Q: The target is a type II toxin-antitoxin system MqsR family toxin from Leptospira.

Target sequence: MAPTYSLEKIKKLIRENKCGMTVSATKDAFEYFTLNQDEAIEEVLDLKKENFKKTMPSKQVVGLFQDVYKKSISGKDAYIKLQISKKGDAVIISFHDYT

Starting nanobody, numbered sequentially: QVQLQESGGGSVQAGGSLKLSCAASGRTSSINGMGWFRQAPGQDREFVATISRGGSTYYADSVKGRFTISRDNAKNTGYLQMNSLKPEDTAVYYCAAAELEDIIWERLYDYWGQGTQVTVSS

Folding the sequences together gives this model.
Amino acid sequence: MAPTYSLEKIKKLIRENKCGMTVSATKDAFEYFTLNQDEAIEEVLDLKKENFKKTMPSKQVVGLFQDVYKKSISGKDAYIKLQISKKGDAVIISFHDYT
Amino acid sequence: QVQLQESGGGSVQAGGSLKLSCAASGRTSSINGMGWFRQAPGQDREFVATISRGGSTYYADSVKGRFTISRDNAKNTGYLQMNSLKPEDTAVYYCAAAELEDIIWERLYDYWGQGTQVTVSS
């Protein structure tokens, strides 16, 4: 229904430079969408509430959840998974092909 | 709730090798990412290498091809094999661990060792 994290809070953290991508998300954004890290982060800044698809528990951090967004980029659907870390930073966990 | 203890640091001539170890104890089941950072005098701490629980690795460009990170999950121990050492590799090396994996950002690492000195002479 609703995401775990306010999309506006995610975007605020990004604008404050409290944001990072995993190595895998960075490689996948380039491989699937030909986006460098800055461009991938701009795609996250352009997300809308309507792009939200689901919330799922983190497999790695018990008690934390991750929000999945779907967005068309260059004719392909992107799977973008976001969380806020325990230290309050926005983290782009996944940025790969939605299939 | 996790303690990290580095070992294996020391002095070596340029071109030599050292192997660092990082033994984790405590609630080690929460560790998914392990990494190494280093800090030379007067510089910011910098990322060296990271390894996931499944064995996927990533290296800083400055050490790629010379350093190898590994881990033994049964022993809860990480390793950094450092070959072809250069004077520029002189630094205090820190082991770090996190519940997240696949990360290079020191801020996201939850646990840190006290560091071990590596000195590479000309």

A: All structures and binding outcomes here are computational predictions, and none comes from an assay.

Q: What does Arg107→Leu do in the nanobody's CDR3 loop?

A: This variant is predicted to bind much more weakly than the starting sequence. Leucine keeps the backbone hydrogen bond to target Lys87 and rests against target Cys19 and Asp89, but it cannot form arginine's salt bridge with Asp89. Losing that charge pairing probably outweighs the added packing, and Arg107 stays.

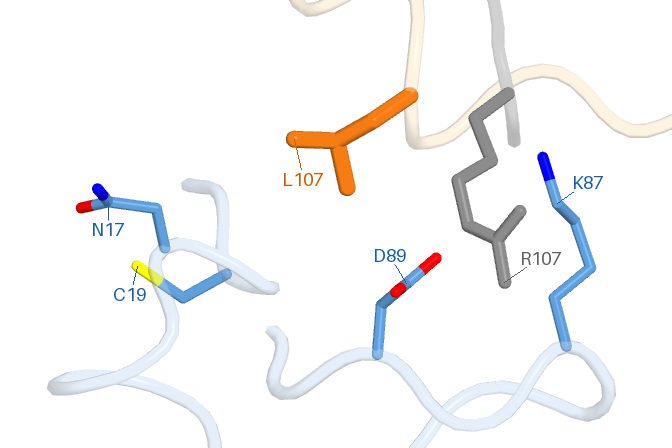
Arg107→Leu beside target Cys19, Lys87 and Asp89, with the old side chain gray, the new one orange and target residues blue. Only one of the repeated predictions is pictured each time, with dashes for its possible hydrogen bonds; the discussion ignores those that don't recur across predictions.

Q: How about Glu99→Leu + Glu101→Asp + Trp105→Val, all in CDR3?

A: The variant outperforms the start in silico and becomes the parent sequence. Leu99 gives up a salt bridge with target Lys86 but packs against that lysine and Val61. Asp101 keeps the hydrogen bond to target Gln60 and adds one through its backbone. Val105 only grazes target Cys19 and Gly20, where tryptophan spread from Lys18 to Asp89, while binder Leu100 shifts from target Val61 to Val91 and Ile93. The loop may sit better overall, though no single replacement can take the credit.

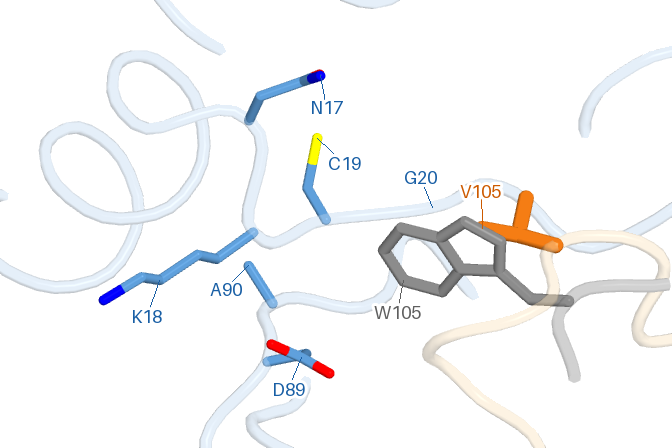
Trp105→Val near target Lys18, Cys19, Gly20 and Asp89.

Q: What happens with Asn32→Gln in CDR1?

A: Predicted binding is far weaker, so the parent sequence stands. Glutamine still touches target Gln60 but loses asparagine's hydrogen bond to its backbone, and binder Asp101 loses part of its hold on the same residue. The amide is unchanged, so the extra methylene probably puts it out of position.

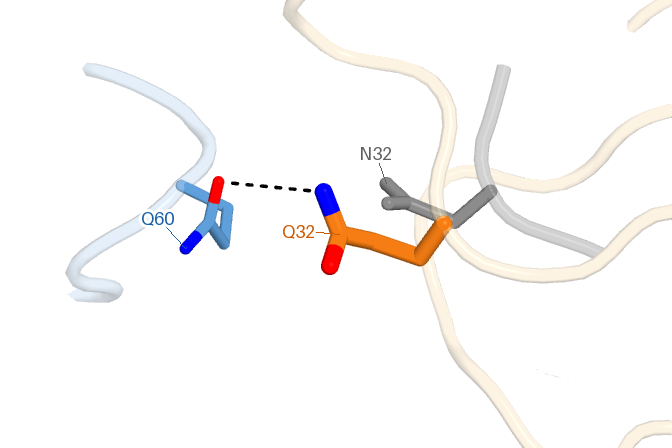
Asn32→Gln beside target Gln60.

Q: And Tyr58→Gln + Leu99→Phe + Leu100→Trp, spanning CDR2 and CDR3?

A: It underperforms by a wide margin in silico and is dropped. No reliable bound arrangement emerges, so the new contacts are unknown. In the parent sequence, Tyr58 lies against target Val23 and Lys27, and the leucines meet target Val61, Lys86, Val91 and Ile93. Losing one ring or crowding in two others could each be responsible.

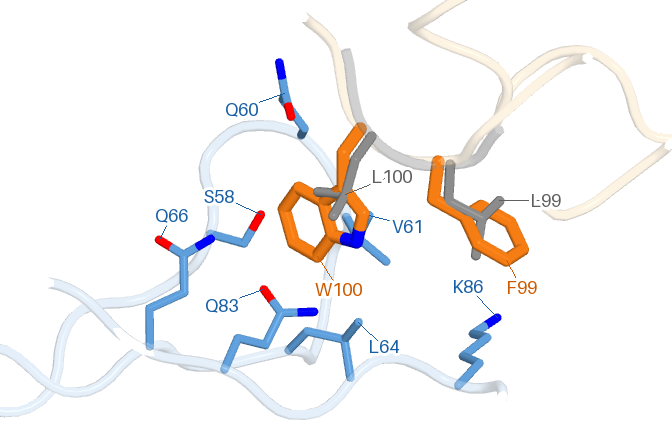
Leu99→Phe and Leu100→Trp near target Gln60, Val61, Gln83 and Lys86.

Q: What comes of Leu99→Tyr + Leu108→Ile in CDR3?

A: The pair is predicted to bind much more weakly and is set aside. Tyr99 reaches target Lys86 but no longer Val61, and binder Asp101 loses its backbone hydrogen bond to target Gln60. Ile108 meets the same target residues as leucine: Gly20, Asp89 and Val91. The visible losses point toward the tyrosine, although isoleucine's different branching may also matter.

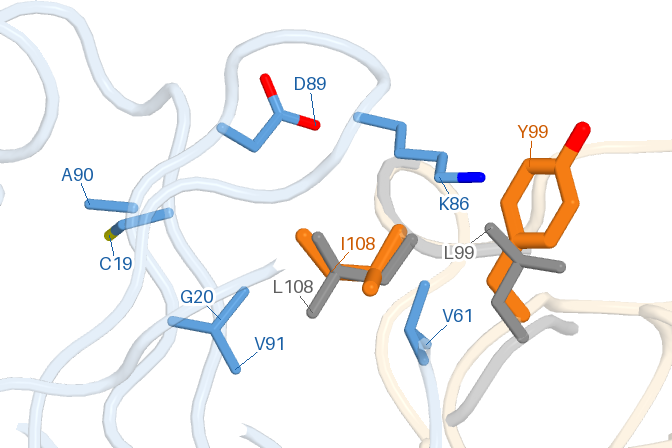
Leu99→Tyr and Leu108→Ile with target Gly20, Val61, Lys86, Asp89 and Val91.

Q: How does Asp102→Glu + Asp110→Ile fare in the same loop?

A: It heavily underperforms the parent sequence in silico, and both aspartates stay. Glu102 still hydrogen bonds to target Val23 and Ser24 but stops packing against Thr22. Ile110 makes fuller contact with target Lys87, yet binder Tyr58 and Leu100 lose target Lys27 and Val91, respectively. The longer acid may displace the loop, or the charge removed at 110 may matter.

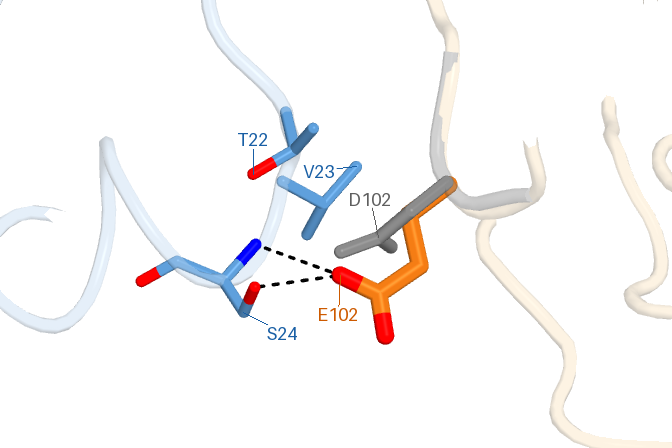
Asp102→Glu beside target Thr22, Val23 and Ser24.

Q: What about Tyr58→Phe + Ile104→Lys + Val105→Ile?

A: Weaker binding is predicted, so these are not kept. Lacking the hydroxyl, Phe58 retains target Val23 but loses Lys27. Lys104 and Ile105 turn glancing contacts into packing against target Val23 and Gly20, respectively. Elsewhere, binder residues 99 to 101 lose contacts with target Val61, Ile93 and Gln60, which may cancel those gains.

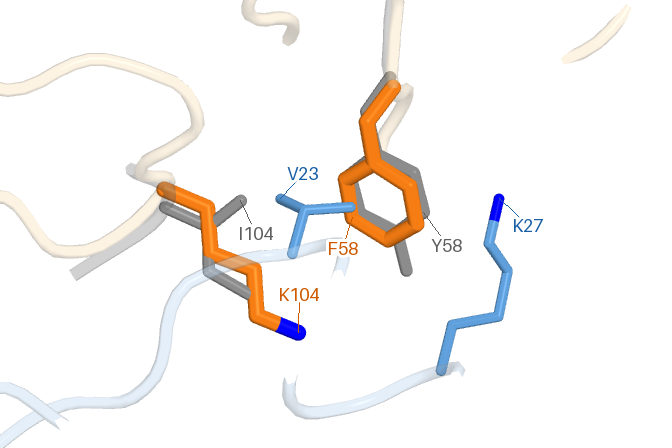
Tyr58→Phe and Ile104→Lys near target Val23 and Lys27.

Q: What does Ile104→Met do alone in CDR3?

A: It is predicted to bind more tightly, and this variant becomes the parent sequence. Isoleucine only brushes target Val23, whereas methionine packs against both Val23 and the helical Thr26. Its longer, flexible, nonpolar chain seems to reach surface that the branched one cannot. The gain comes despite reduced packing elsewhere, against target Gln60, Val61 and Ile93.

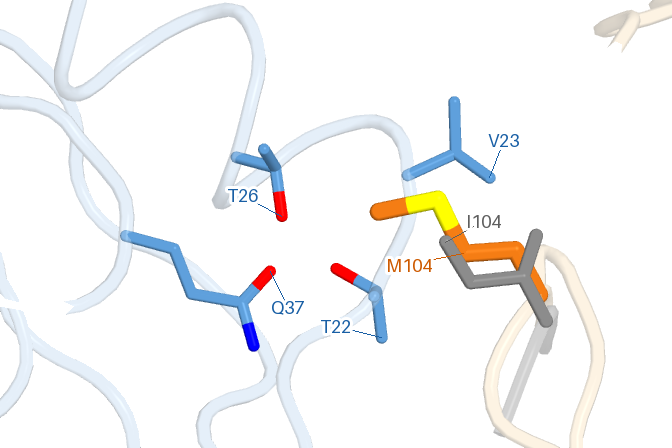
Ile104→Met with target Thr22, Val23, Thr26 and Gln37.

Q: And Arg107→His + Leu108→Asn, two CDR3 neighbors?

A: The variant falls far short in silico, underperforming the parent sequence with no dependable model of the complex, and is discarded. Histidine is shorter than arginine and mostly uncharged, so it is unlikely to preserve the salt bridge with target Asp89. Asparagine puts a polar amide where leucine covers target Gly20 and Val91. Either could be costly.

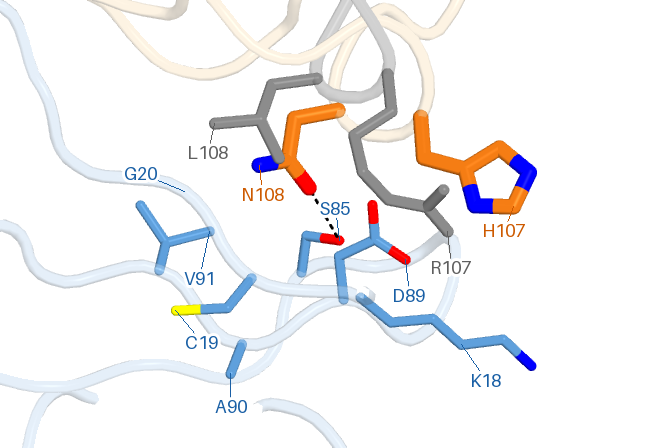
Arg107→His and Leu108→Asn near target Lys18, Gly20, Asp89 and Val91.

Q: What follows from Leu99→Glu + Met104→Ile, which restores two starting residues?

A: Much weaker binding is predicted, so Leu99 and Met104 remain. Where leucine makes only light contact, Glu99 regains its salt bridge with target Lys86 and packs against Val61. Ile104, however, loses target Thr26 and scarcely reaches Val23, and binder Tyr58 loses target Lys27. The salt bridge apparently cannot compensate, perhaps because an exposed charge pair competes with water.

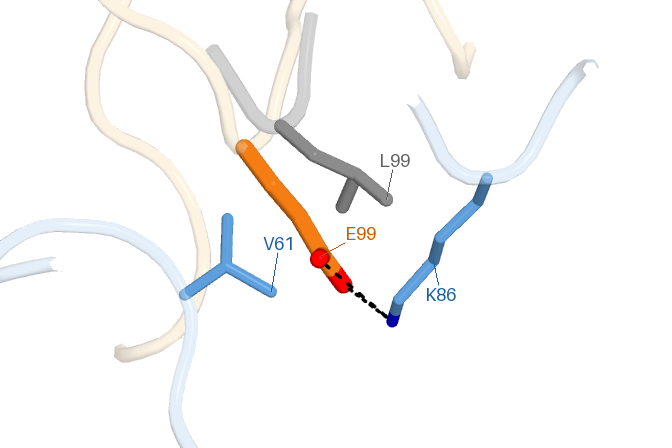
Leu99→Glu beside target Val61 and Lys86.

Q: How about Ser52→Thr + Ile103→Leu, in CDR2 and CDR3?

A: This variant outperforms the parent sequence in silico and takes its place. Direct contacts do not explain why: position 52 has no consistent target contact with either residue, and 103 only skims target Thr22 and Val23 before and after. Binder Asp101 does recover two hydrogen bonds to target Gln60, and Val105 settles against target Gly20, suggesting an indirect effect on loop shape.

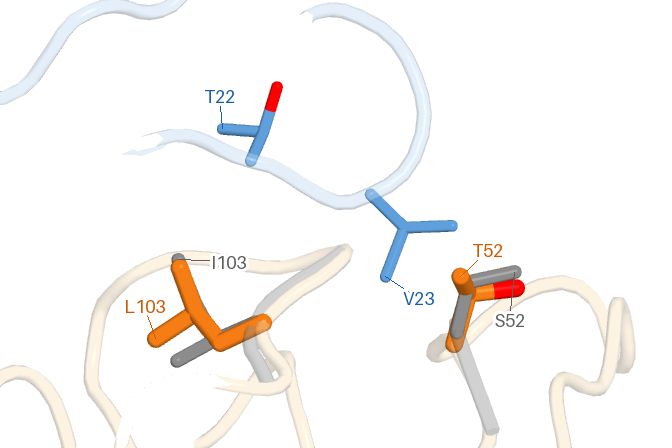
Ser52→Thr and Ile103→Leu, with target Thr22 and Val23.

Q: What is the result of Tyr58→Asp + Leu108→Ile?

A: It is predicted to bind far more weakly, has no trustworthy bound structure, and is not adopted. Aspartate might seem a partner for target Lys27, but it removes the ring that covers Lys27 and Val23. Ile108, next to target Gly20 and Val91 in the earlier model, again accompanies a large decline without being tested alone.

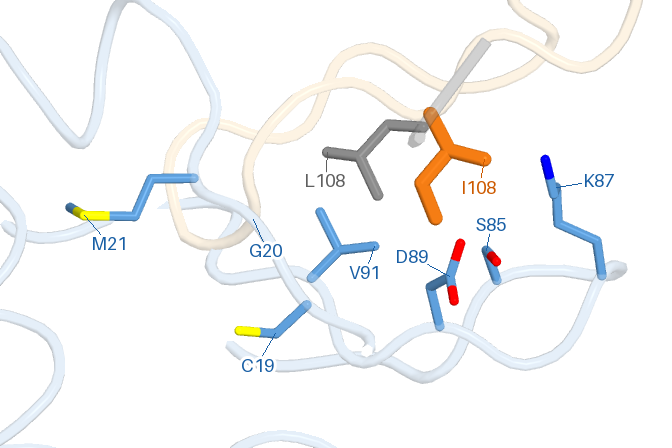
Leu108→Ile laid onto the earlier design's pose, near target Gly20, Asp89 and Val91.

Q: And Leu100→Arg + Leu103→Phe + Arg107→Lys in CDR3?

A: In silico it underperforms severely, and the parent sequence is unchanged. The docking is too uncertain to assign contacts. Arg100 brings a charge to the position facing hydrophobic target Val91, and Phe103 adds bulk at a marginal contact. Lys107 stays positive but lacks the broad guanidinium group of arginine, which lies along target Asn17 and Lys18 and pairs with Asp89.

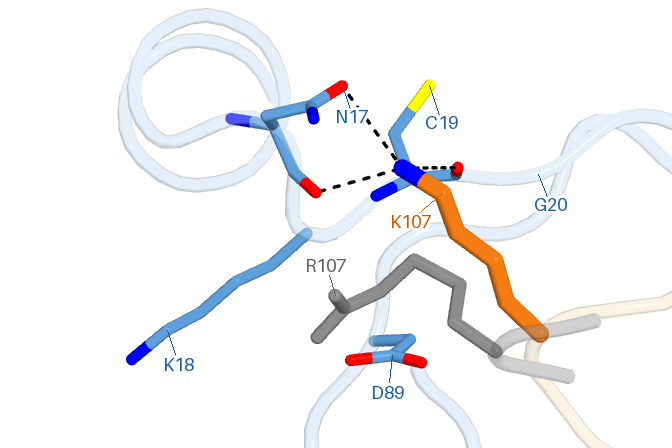
Arg107→Lys near target Asn17, Lys18 and Asp89.

Q: What does Asp102→Gly do by itself?

A: Predicted binding becomes much weaker, so Asp102 stays. The backbone hydrogen bond to target Val23 survives, but both bonds to target Ser24 vanish, along with packing against Thr22 and Val23. Binder Tyr58 and Leu100 also lose contacts, and a new backbone bond from binder Thr57 to target Lys27 does not compensate. The aspartate side chain appears to anchor the loop, and glycine's flexibility may add to the cost.

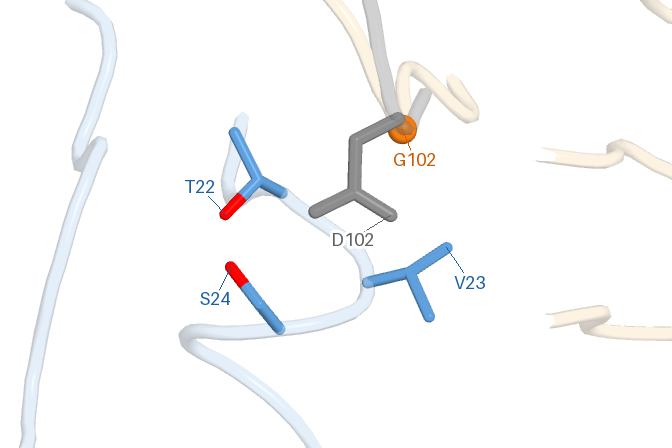
Asp102→Gly beside target Thr22, Val23 and Ser24.

Q: What about Leu100→Lys + Arg107→Lys?

A: This variant underperforms greatly in silico, cannot be placed reliably on the target, and is left behind. Position 103 is untouched here, so these two sites suffice for a large loss. A charge facing target Val91 and a shorter partner for target Asp89 are both plausible causes.

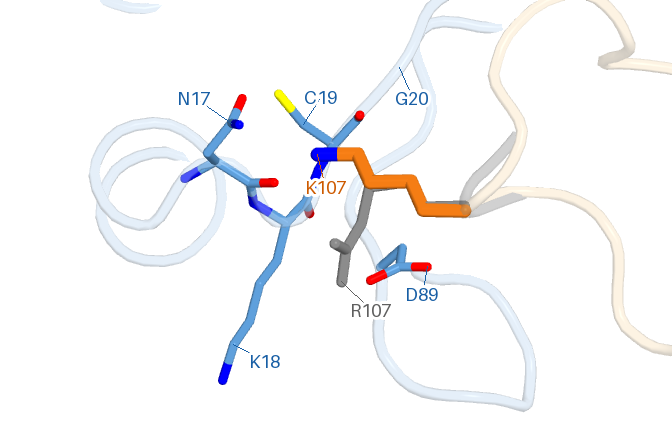
Arg107→Lys laid onto the earlier design's pose, near target Asn17, Lys18 and Asp89.

Q: How does Asp102→Asn + Val105→Thr compare?

A: The pair is predicted to bind more weakly and is not carried forward. Asn102 keeps most of aspartate's contacts but loses the hydrogen bond to the backbone of target Ser24. Polar Thr105 only grazes target Cys19, Gly20 and Met21, where valine packs against Gly20. Preserving the shape at 102 may explain why the decline is smaller than with glycine.

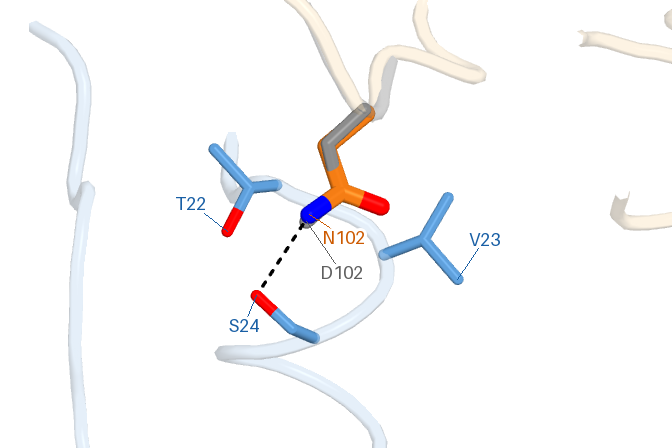
Asp102→Asn beside target Thr22, Val23 and Ser24.

Q: And Leu100→Val + Asp101→Ser + Val105→Ile?

A: Far weaker binding is predicted, with no credible bound arrangement, so the parent sequence holds. Shorter side chains at 100 and 101 might fall short of target Val91 and Gln60, respectively, while Ile105 adds bulk beside target Gly20. Their effects cannot be separated.

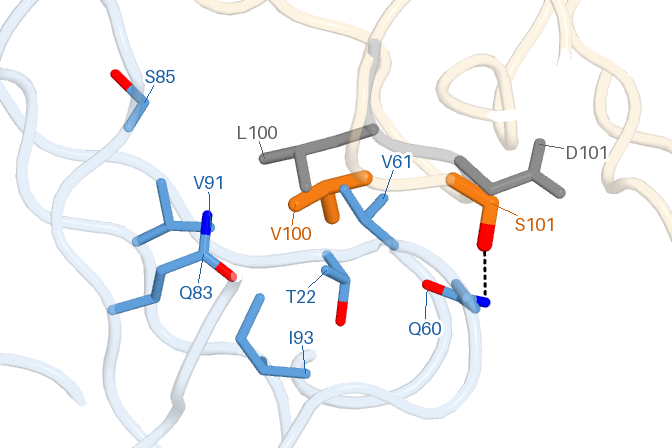
Leu100→Val and Asp101→Ser near target Gln60, Val91 and Ile93.

Q: Which design is best overall?

A: The one carrying Ser52→Thr + Glu99→Leu + Glu101→Asp + Ile103→Leu + Ile104→Met + Trp105→Val. It is predicted to bind much more tightly than the start, with a confidently modelled interface.

Its sequence: QVQLQESGGGSVQAGGSLKLSCAASGRTSSINGMGWFRQAPGQDREFVATITRGGSTYYADSVKGRFTISRDNAKNTGYLQMNSLKPEDTAVYYCAAALLDDLMVERLYDYWGQGTQVTVSS

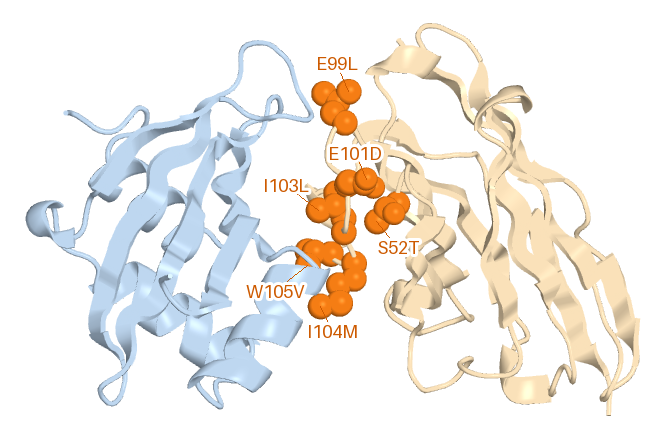
The final complex, with the target pale blue, the binder pale orange and side chains that differ from the start as orange spheres.

Q: What does this target want from a binder?

A: The predictions favor an interface carried by CDR3, with precise polar anchors and medium-sized nonpolar side chains between them. Single replacements give the clearest support: Arg107 for pairing with target Asp89, Asp102 for hydrogen bonding to target Ser24, Met104 for covering target Val23 and Thr26, and Asn32 over glutamine near target Gln60.

With less direct evidence, they favor Asp101 at target Gln60, Leu99 at target Lys86, Leu100 and Leu108 at target Val91, Val105 at target Gly20, and Tyr58 across target Val23 and Lys27. The backbones of binder Arg107 and Tyr109 also hydrogen bond to target Lys87.

They argue against removing the charge at 107 or the side chain at 102. Combined variants also caution against large rings at 99 and 100, positive charge at 100, and loss of the ring at 58. Even conservative replacements deserve care, since the length and shape of a side chain appear to matter here alongside its chemistry.